The starting design is an 84-residue minibinder directed at the probable endolytic peptidoglycan transglycosylase RlpA from Hymenobacter.

Target sequence: MGACVTGRSPAPYTESGIGTYYADKFEGRPTASGTTYRSRQLTAAHKTLPFGTVVRVTNPRNGRSVEVTITDRGPHVKGRIIDLSKEAARRIGIFGQGMAPVELRVVRAAPSR

Starting binder: RSYNIDDDDDLDDLVEAIIDDALDLMSNADSATMTYRGSDDGSPDFYYRVEADREDGIIHFEVYRYEADDPDNLRKLFHFSIPE

Predicted structure:
Amino acid sequence: MGACVTGRSPAPYTESGIGTYYADKFEGRPTASGTTYRSRQLTAAHKTLPFGTVVRVTNPRNGRSVEVTITDRGPHVKGRIIDLSKEAARRIGIFGQGMAPVELRVVRAAPSR
Amino acid sequence: RSYNIDDDDDLDDLVEAIIDDALDLMSNADSATMTYRGSDDGSPDFYYRVEADREDGIIHFEVYRYEADDPDNLRKLFHFSIPE
Repeated sequence: MGACVTGRSPAPYTESGIGTYYADKFEGRPTASGTTYRSRQLTAAHKTLPFGTVVRVTNPRNGRSVEVTITDRGPHVKGRIIDLSKEAARRIGIFGQGMAPVELRVVRAAPSR
Repeated sequence: RSYNIDDDDDLDDLVEAIIDDALDLMSNADSATMTYRGSDDGSPDFYYRVEADREDGIIHFEVYRYEADDPDNLRKLFHFSIPE
């Protein structure tokens, strides 16, 4: 085993804004990363985070969180920061609301490749 | 008119055009398909294909690109949505 790196990690990327979620009709359609959208997976779209990045998304109104993997691009609408899979939206209690305030934080960088 | 989504102003203009066209086309429909010309340095002719679908008071958009000489090969670019 080599020497352990003991330096501090940079502050995690964080962002606050409005989150939305995918429509049922998009089940089975391709994403920008080349994967297939499945509503029961924990995935999301983001404007710029590398595909494969894992973010924790928190609903500030109820404190619930979910971790999602960035697999798609968008939403390119001012004030919107993330589009969640339906399952992710359910887990943080925003399903049925159309859109809601959320906070996100990168918890794992995309794999290199 | 053509759009280069690598240019932030063109991306904003394209999204605005998509929204305006969808609101017109979908006044009496739950879905629409739209096509816009693309441009960028050095690329062959290409287009943006947009699929719009209404669900529960929200219009959702999927934006794809295809090359003029290979129109059946769609590459997904991004998703967005608006409230009605």

All structures are computed, and changes in binding reflect how a prediction model rates each variant's interface, not measurements.

The binder docks mainly through strands 2 to 4. On strand 4, its His79 pairs backbone to backbone with target Arg73 and hydrogen-bonds to target Asp83, while its Phe78 and Phe80 flank that contact. Binder His60 and Glu62 rest on target Phe26, and binder Asp53, Glu55 and Lys76 form salt bridges. Mutations are always in the binder, and each design is compared with the reference, the best design so far.

I58L+F61S+F80Y leaves predicted affinity about the same. Leu58 keeps the contact with target Gly98 and adds Thr20 and Met99, while Ser61 loses a marginal contact with target Phe26. Tyr80 covers target Pro75 and Val77 as phenylalanine does, apparently accommodating the extra hydroxyl. The starting design remains the reference.

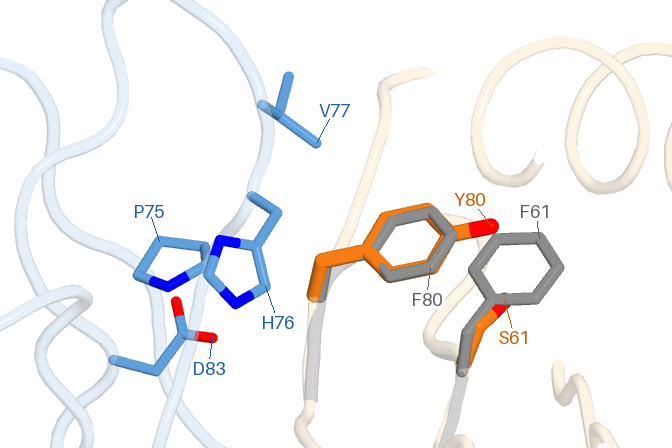
F80Y and F61S with target Pro75, His76, Val77 and Asp83, showing old side chains in gray, new ones in orange and target residues in blue. Dashes in these pictures mark polar contacts in a single prediction; some don't hold up in repeat predictions, and the text doesn't count them.

E55D+F80H is expected to be a weaker binder and cannot be docked reliably. In the reference, Glu55 forms a salt bridge with target Lys86, and Phe80 covers nonpolar side chains. Aspartate is shorter and histidine more polar, but their effects cannot be separated here.

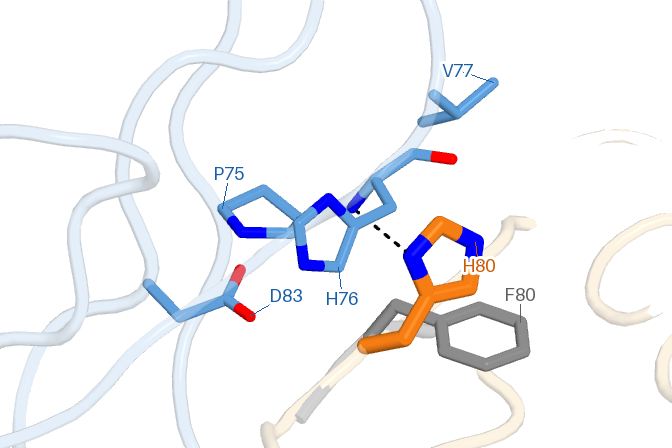
F80H with target Pro75, His76, Val77 and Asp83.

With F61Y, predicted affinity decreases and the placement becomes uncertain. Phe61, on strand 3, only grazes target Phe26, so the contacts do not explain the cost of one hydroxyl.

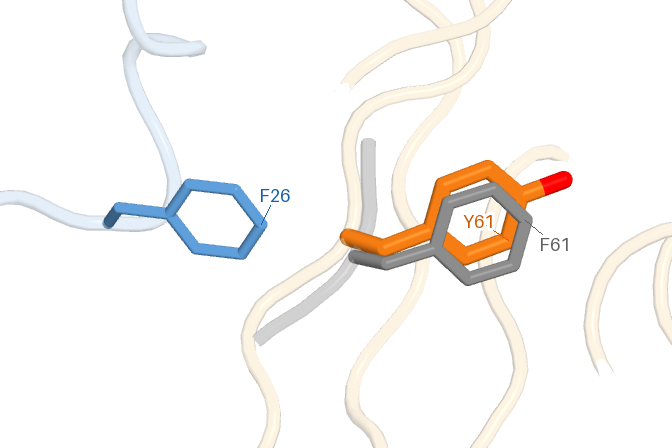
F61Y beside target Phe26.

D24E+D53V+E62L produces a large increase in predicted affinity. Val53 gives up salt bridges with target Lys25 and Arg29 but lies against Lys25 and Phe26. Leu62 contacts target Phe26 and Arg29 and removes a negative charge near target Asp72. Binder Glu51 now pairs with Arg29, while binder position 24 stays out of the interface. A more hydrophobic surround for the Phe26 ring plausibly accounts for the gain, and this design becomes the reference.

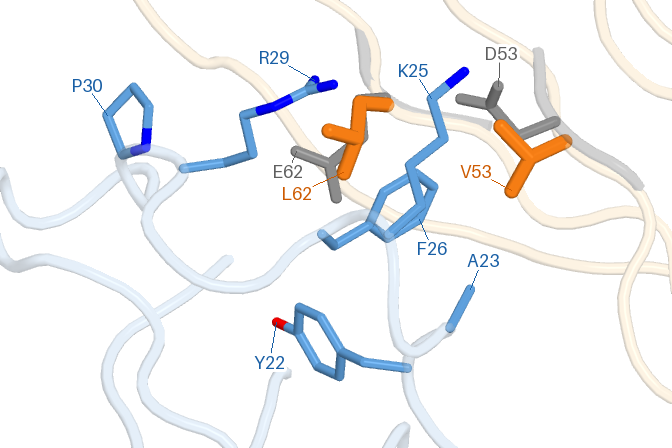
D53V and E62L around target Lys25, Phe26 and Arg29.

L62R is expected to be a much weaker binder, with no dependable docked arrangement. Arginine replaces a nonpolar contact on target Phe26 with a positive charge that would sit near target Arg29, probably an unfavorable exchange.

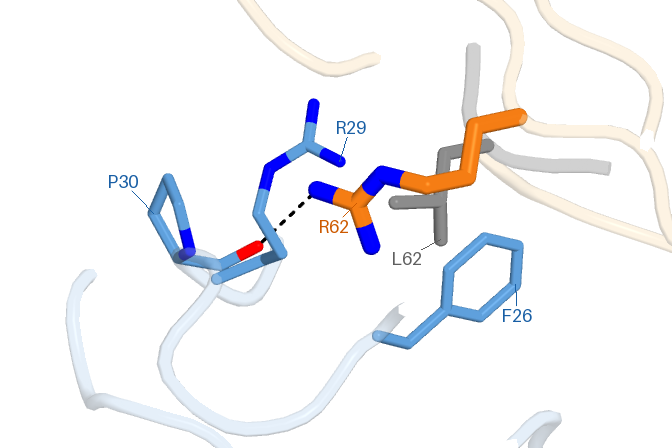
L62R with target Phe26, Arg29 and Pro30.

Predicted affinity falls sharply for E55I+F78N, and the model cannot settle on a complex. Isoleucine cannot form the Glu55 salt bridge to target Lys86, and asparagine lacks the ring that Phe78 lays against target Arg73 and His76. Either loss could contribute.

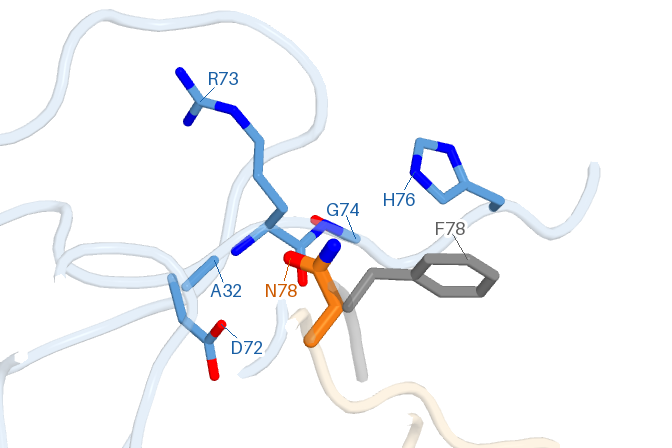
F78N, laid onto the earlier design's pose, near target Asp72, Arg73 and His76.

D12Y+I82V is expected to be a stronger binder. On helix 1, Asp12 has no lasting target contact, whereas Tyr12 reaches target Lys78. Val82, like isoleucine, only brushes target Arg80 and Met99, and now also Val77. The added aromatic contact is a plausible cause, although it is not tested alone. Both mutations enter the reference.

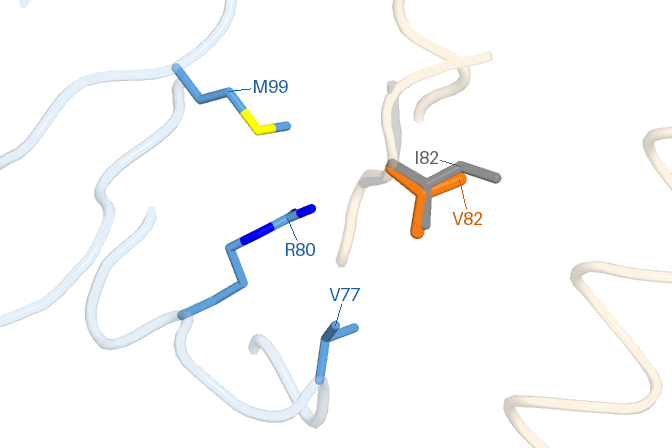
I82V with target Val77, Arg80 and Met99.

For H60F+L62E+K76Y, predicted affinity decreases steeply and no reliable placement emerges. Phenylalanine cannot make the hydrogen bond from His60 to the backbone of target Tyr21. Glu62 returns an acid to the Phe26 patch, and Tyr76 replaces the lysine paired with target Asp72 with a bulky ring. No single mutation can be blamed.

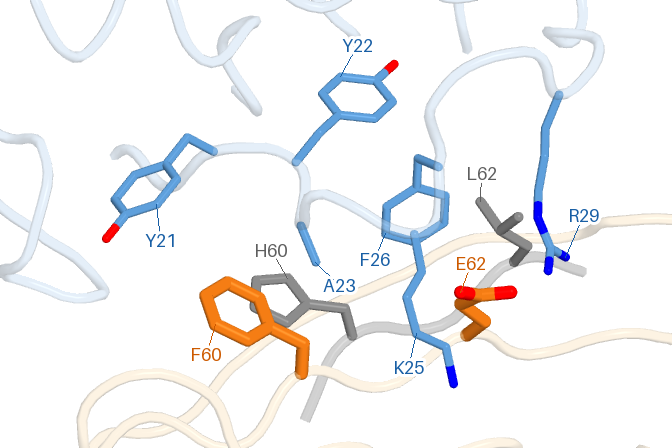
H60F and L62E near target Tyr21, Ala23, Phe26 and Arg29.

K76A increases predicted affinity. Ala76 retains contact with target Pro30 and Thr31 but gives up Ala32 and the salt bridge to Asp72. New contacts appear elsewhere: binder Glu51 with target Phe26, binder Ile58 with target Met99, and binder Tyr64 with target Pro30. The short side chain may let the sheet settle closer, outweighing the lost charge pair. Ala76 is carried forward.

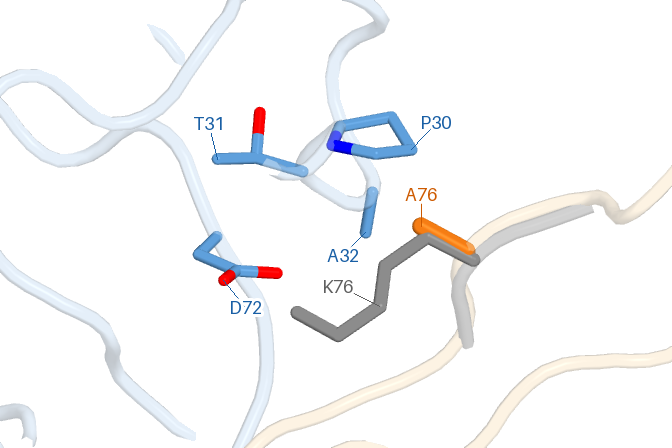
K76A with target Pro30, Thr31, Ala32 and Asp72.

D41A makes essentially no difference to predicted affinity. This loop position is away from the target with either side chain, and a new hydrogen bond from binder Asp56 to target Tyr21 brings no evident benefit.

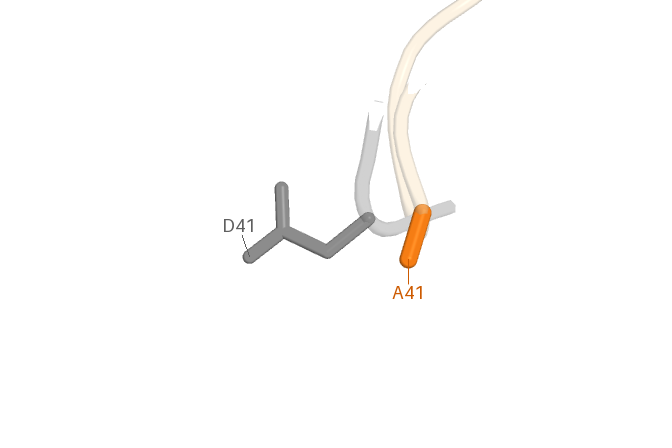
D41A, with no target residue close enough to be drawn.

M26L is expected to bind about as well as the reference. Neither side chain at this helix 1 position engages the target. Binder Ser31 gains a hydrogen bond to target Lys25 and binder Val53 reaches target Ala23, while binder Glu51 leaves target Phe26. The reference is unchanged.

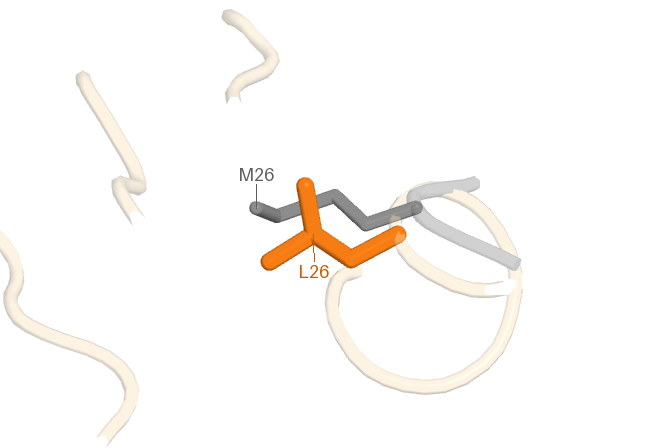
M26L, with no target residue near enough to be shown.

A large decrease in predicted affinity follows V53H+L62E. His53 still contacts target Lys25 and Phe26, but Glu62 loses the packing against target Arg29 and sits near the like-charged Asp72. Binder Glu51 and His60 both lose contact with Phe26, suggesting that more polar neighbors loosen the fit around this ring.

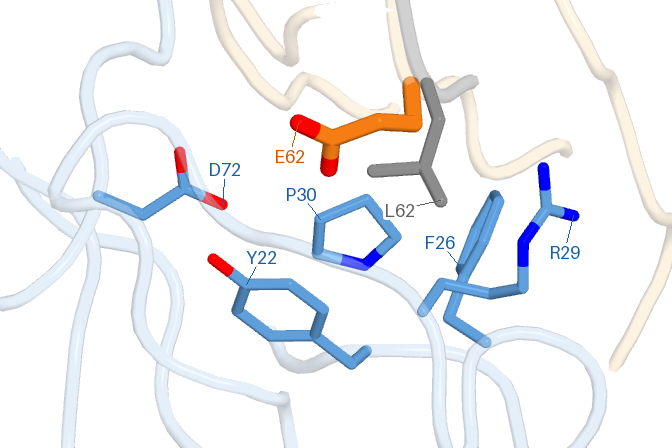
L62E with target Phe26, Arg29 and Asp72.

E51R+L62F+F80I is expected to be a far weaker binder, and its docking is unresolved. Arg51 reverses the charge that pairs with target Arg29, Phe62 adds bulk beside target Phe26, and Ile80 removes the ring covering target Pro75 and Val77. Any of these could contribute.

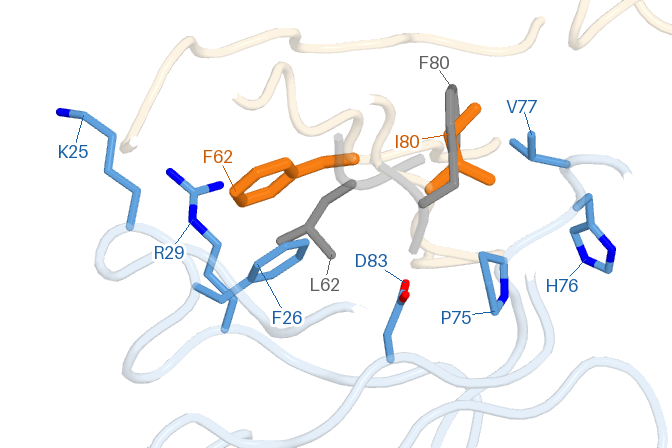
F80I and L62F near target Phe26, Arg29, Pro75 and Val77.

L62E alone decreases predicted affinity. Glutamate still touches target Phe26, but it no longer lies against Arg29 and brings its charge close to Asp72; binder Glu51 also slips off Phe26. This isolates a preference for leucine over glutamate. The loss is smaller than with V53H+L62E, implying that histidine at position 53 adds a penalty in that pair.

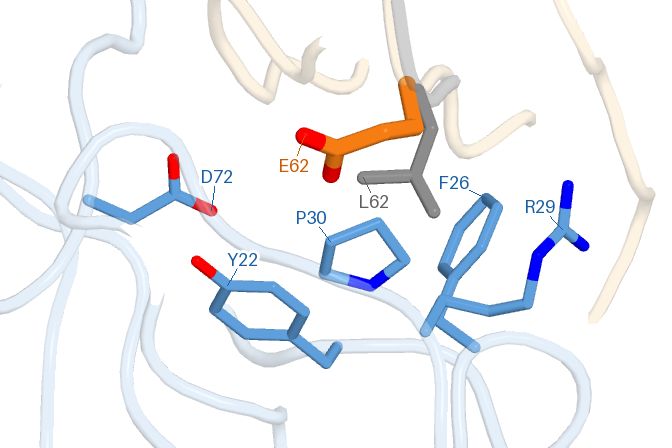
L62E alone, with target Phe26, Arg29 and Asp72.

A76G+L77W is expected to be a weaker binder. Without the alanine methyl, position 76 only skims target Pro30, Thr31 and Ala32. Trp77, despite its size, stays as marginal to target Ala32, Asp72 and Arg73 as leucine, and binder Glu51 loses target Phe26. Reduced packing or a more flexible strand may contribute, but the mutations are not separated.

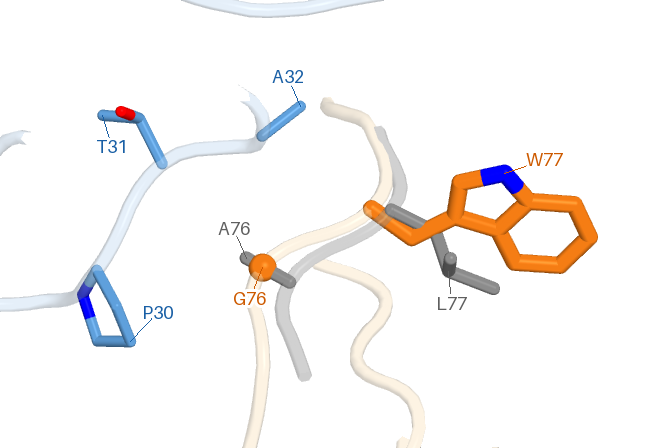
A76G and L77W near target Pro30, Thr31 and Ala32.

Predicted affinity holds roughly steady with E55D+I58M. Asp55 keeps the hydrogen bond to the backbone of target Asp24 but loses the Lys86 salt bridge, and Met58 covers target Gly98 and Met99 as isoleucine does. Binder Asp56 gains contacts with target Tyr21 and Gly96. The salt bridge thus appears dispensable in this setting, though neither mutation is kept.

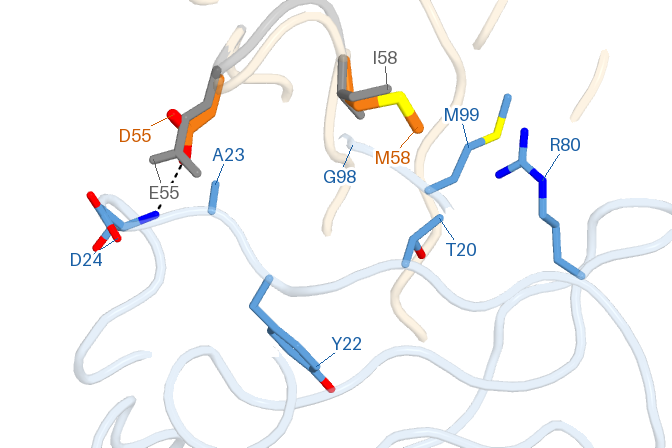
E55D and I58M near target Ala23, Asp24, Gly98 and Met99.

With E51T+F61V, predicted affinity decreases. Thr51 cannot form the salt bridge to target Arg29 and scarcely reaches Phe26, while Val61 remains peripheral. Binder Tyr64 gains a hydrogen bond to target Arg29 and binder Val82 meets target Val77, evidently without compensating. Loss of Glu51 is a plausible cause, but an effect of position 61 cannot be excluded.

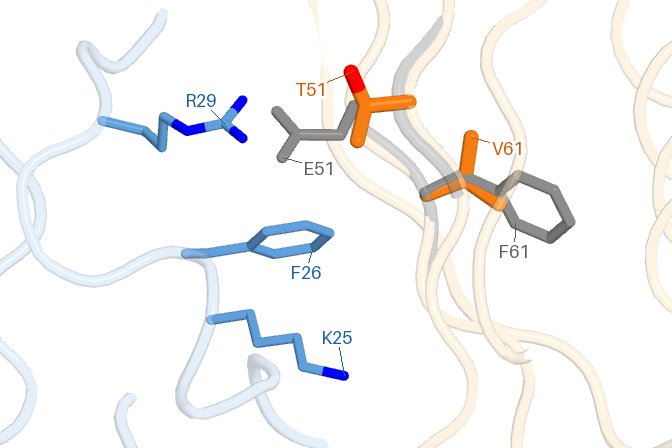
E51T and F61V with target Lys25, Phe26 and Arg29.

The best design overall carries D12Y+D24E+D53V+E62L+K76A+I82V. It is expected to be a much stronger binder than the start, and its interface is modelled with confidence. In this complex, binder Tyr12 lies with Leu11 against target His76.

Final binder: RSYNIDDDDDLYDLVEAIIDDALELMSNADSATMTYRGSDDGSPDFYYRVEAVREDGIIHFLVYRYEADDPDNLRALFHFSVPE

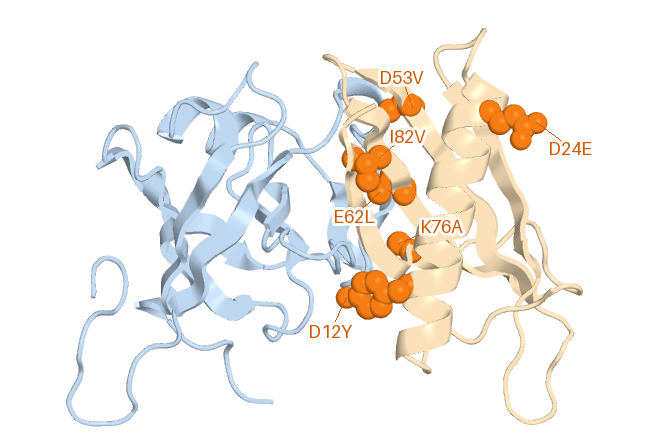
The whole final complex, with the target in pale blue, the binder in pale orange and side chains that differ from the start as orange spheres.

The predictions favor a binder that surrounds target Phe26 with modestly sized nonpolar side chains, leucine at position 62 and valine at 53, while Glu51 pairs with target Arg29. They favor alanine over lysine at binder position 76, against target Pro30 and Thr31, even at the cost of a salt bridge. The best model also retains His60 bonded to the target Tyr21 backbone, His79 engaging target Arg73 and Asp83, and aromatic rings at binder positions 12, 78 and 80 along the target loop from Arg73 to Val77, although none of these is tested alone. Binder position 58 appears to accept several aliphatic side chains, and the substitutions at 26 and 41 matter little. The clearest things to avoid are a charge of either sign at position 62 and tyrosine at 61; histidine at 53 and combinations that remove Glu51, Phe78 or the six-membered ring at 80 are also disfavored.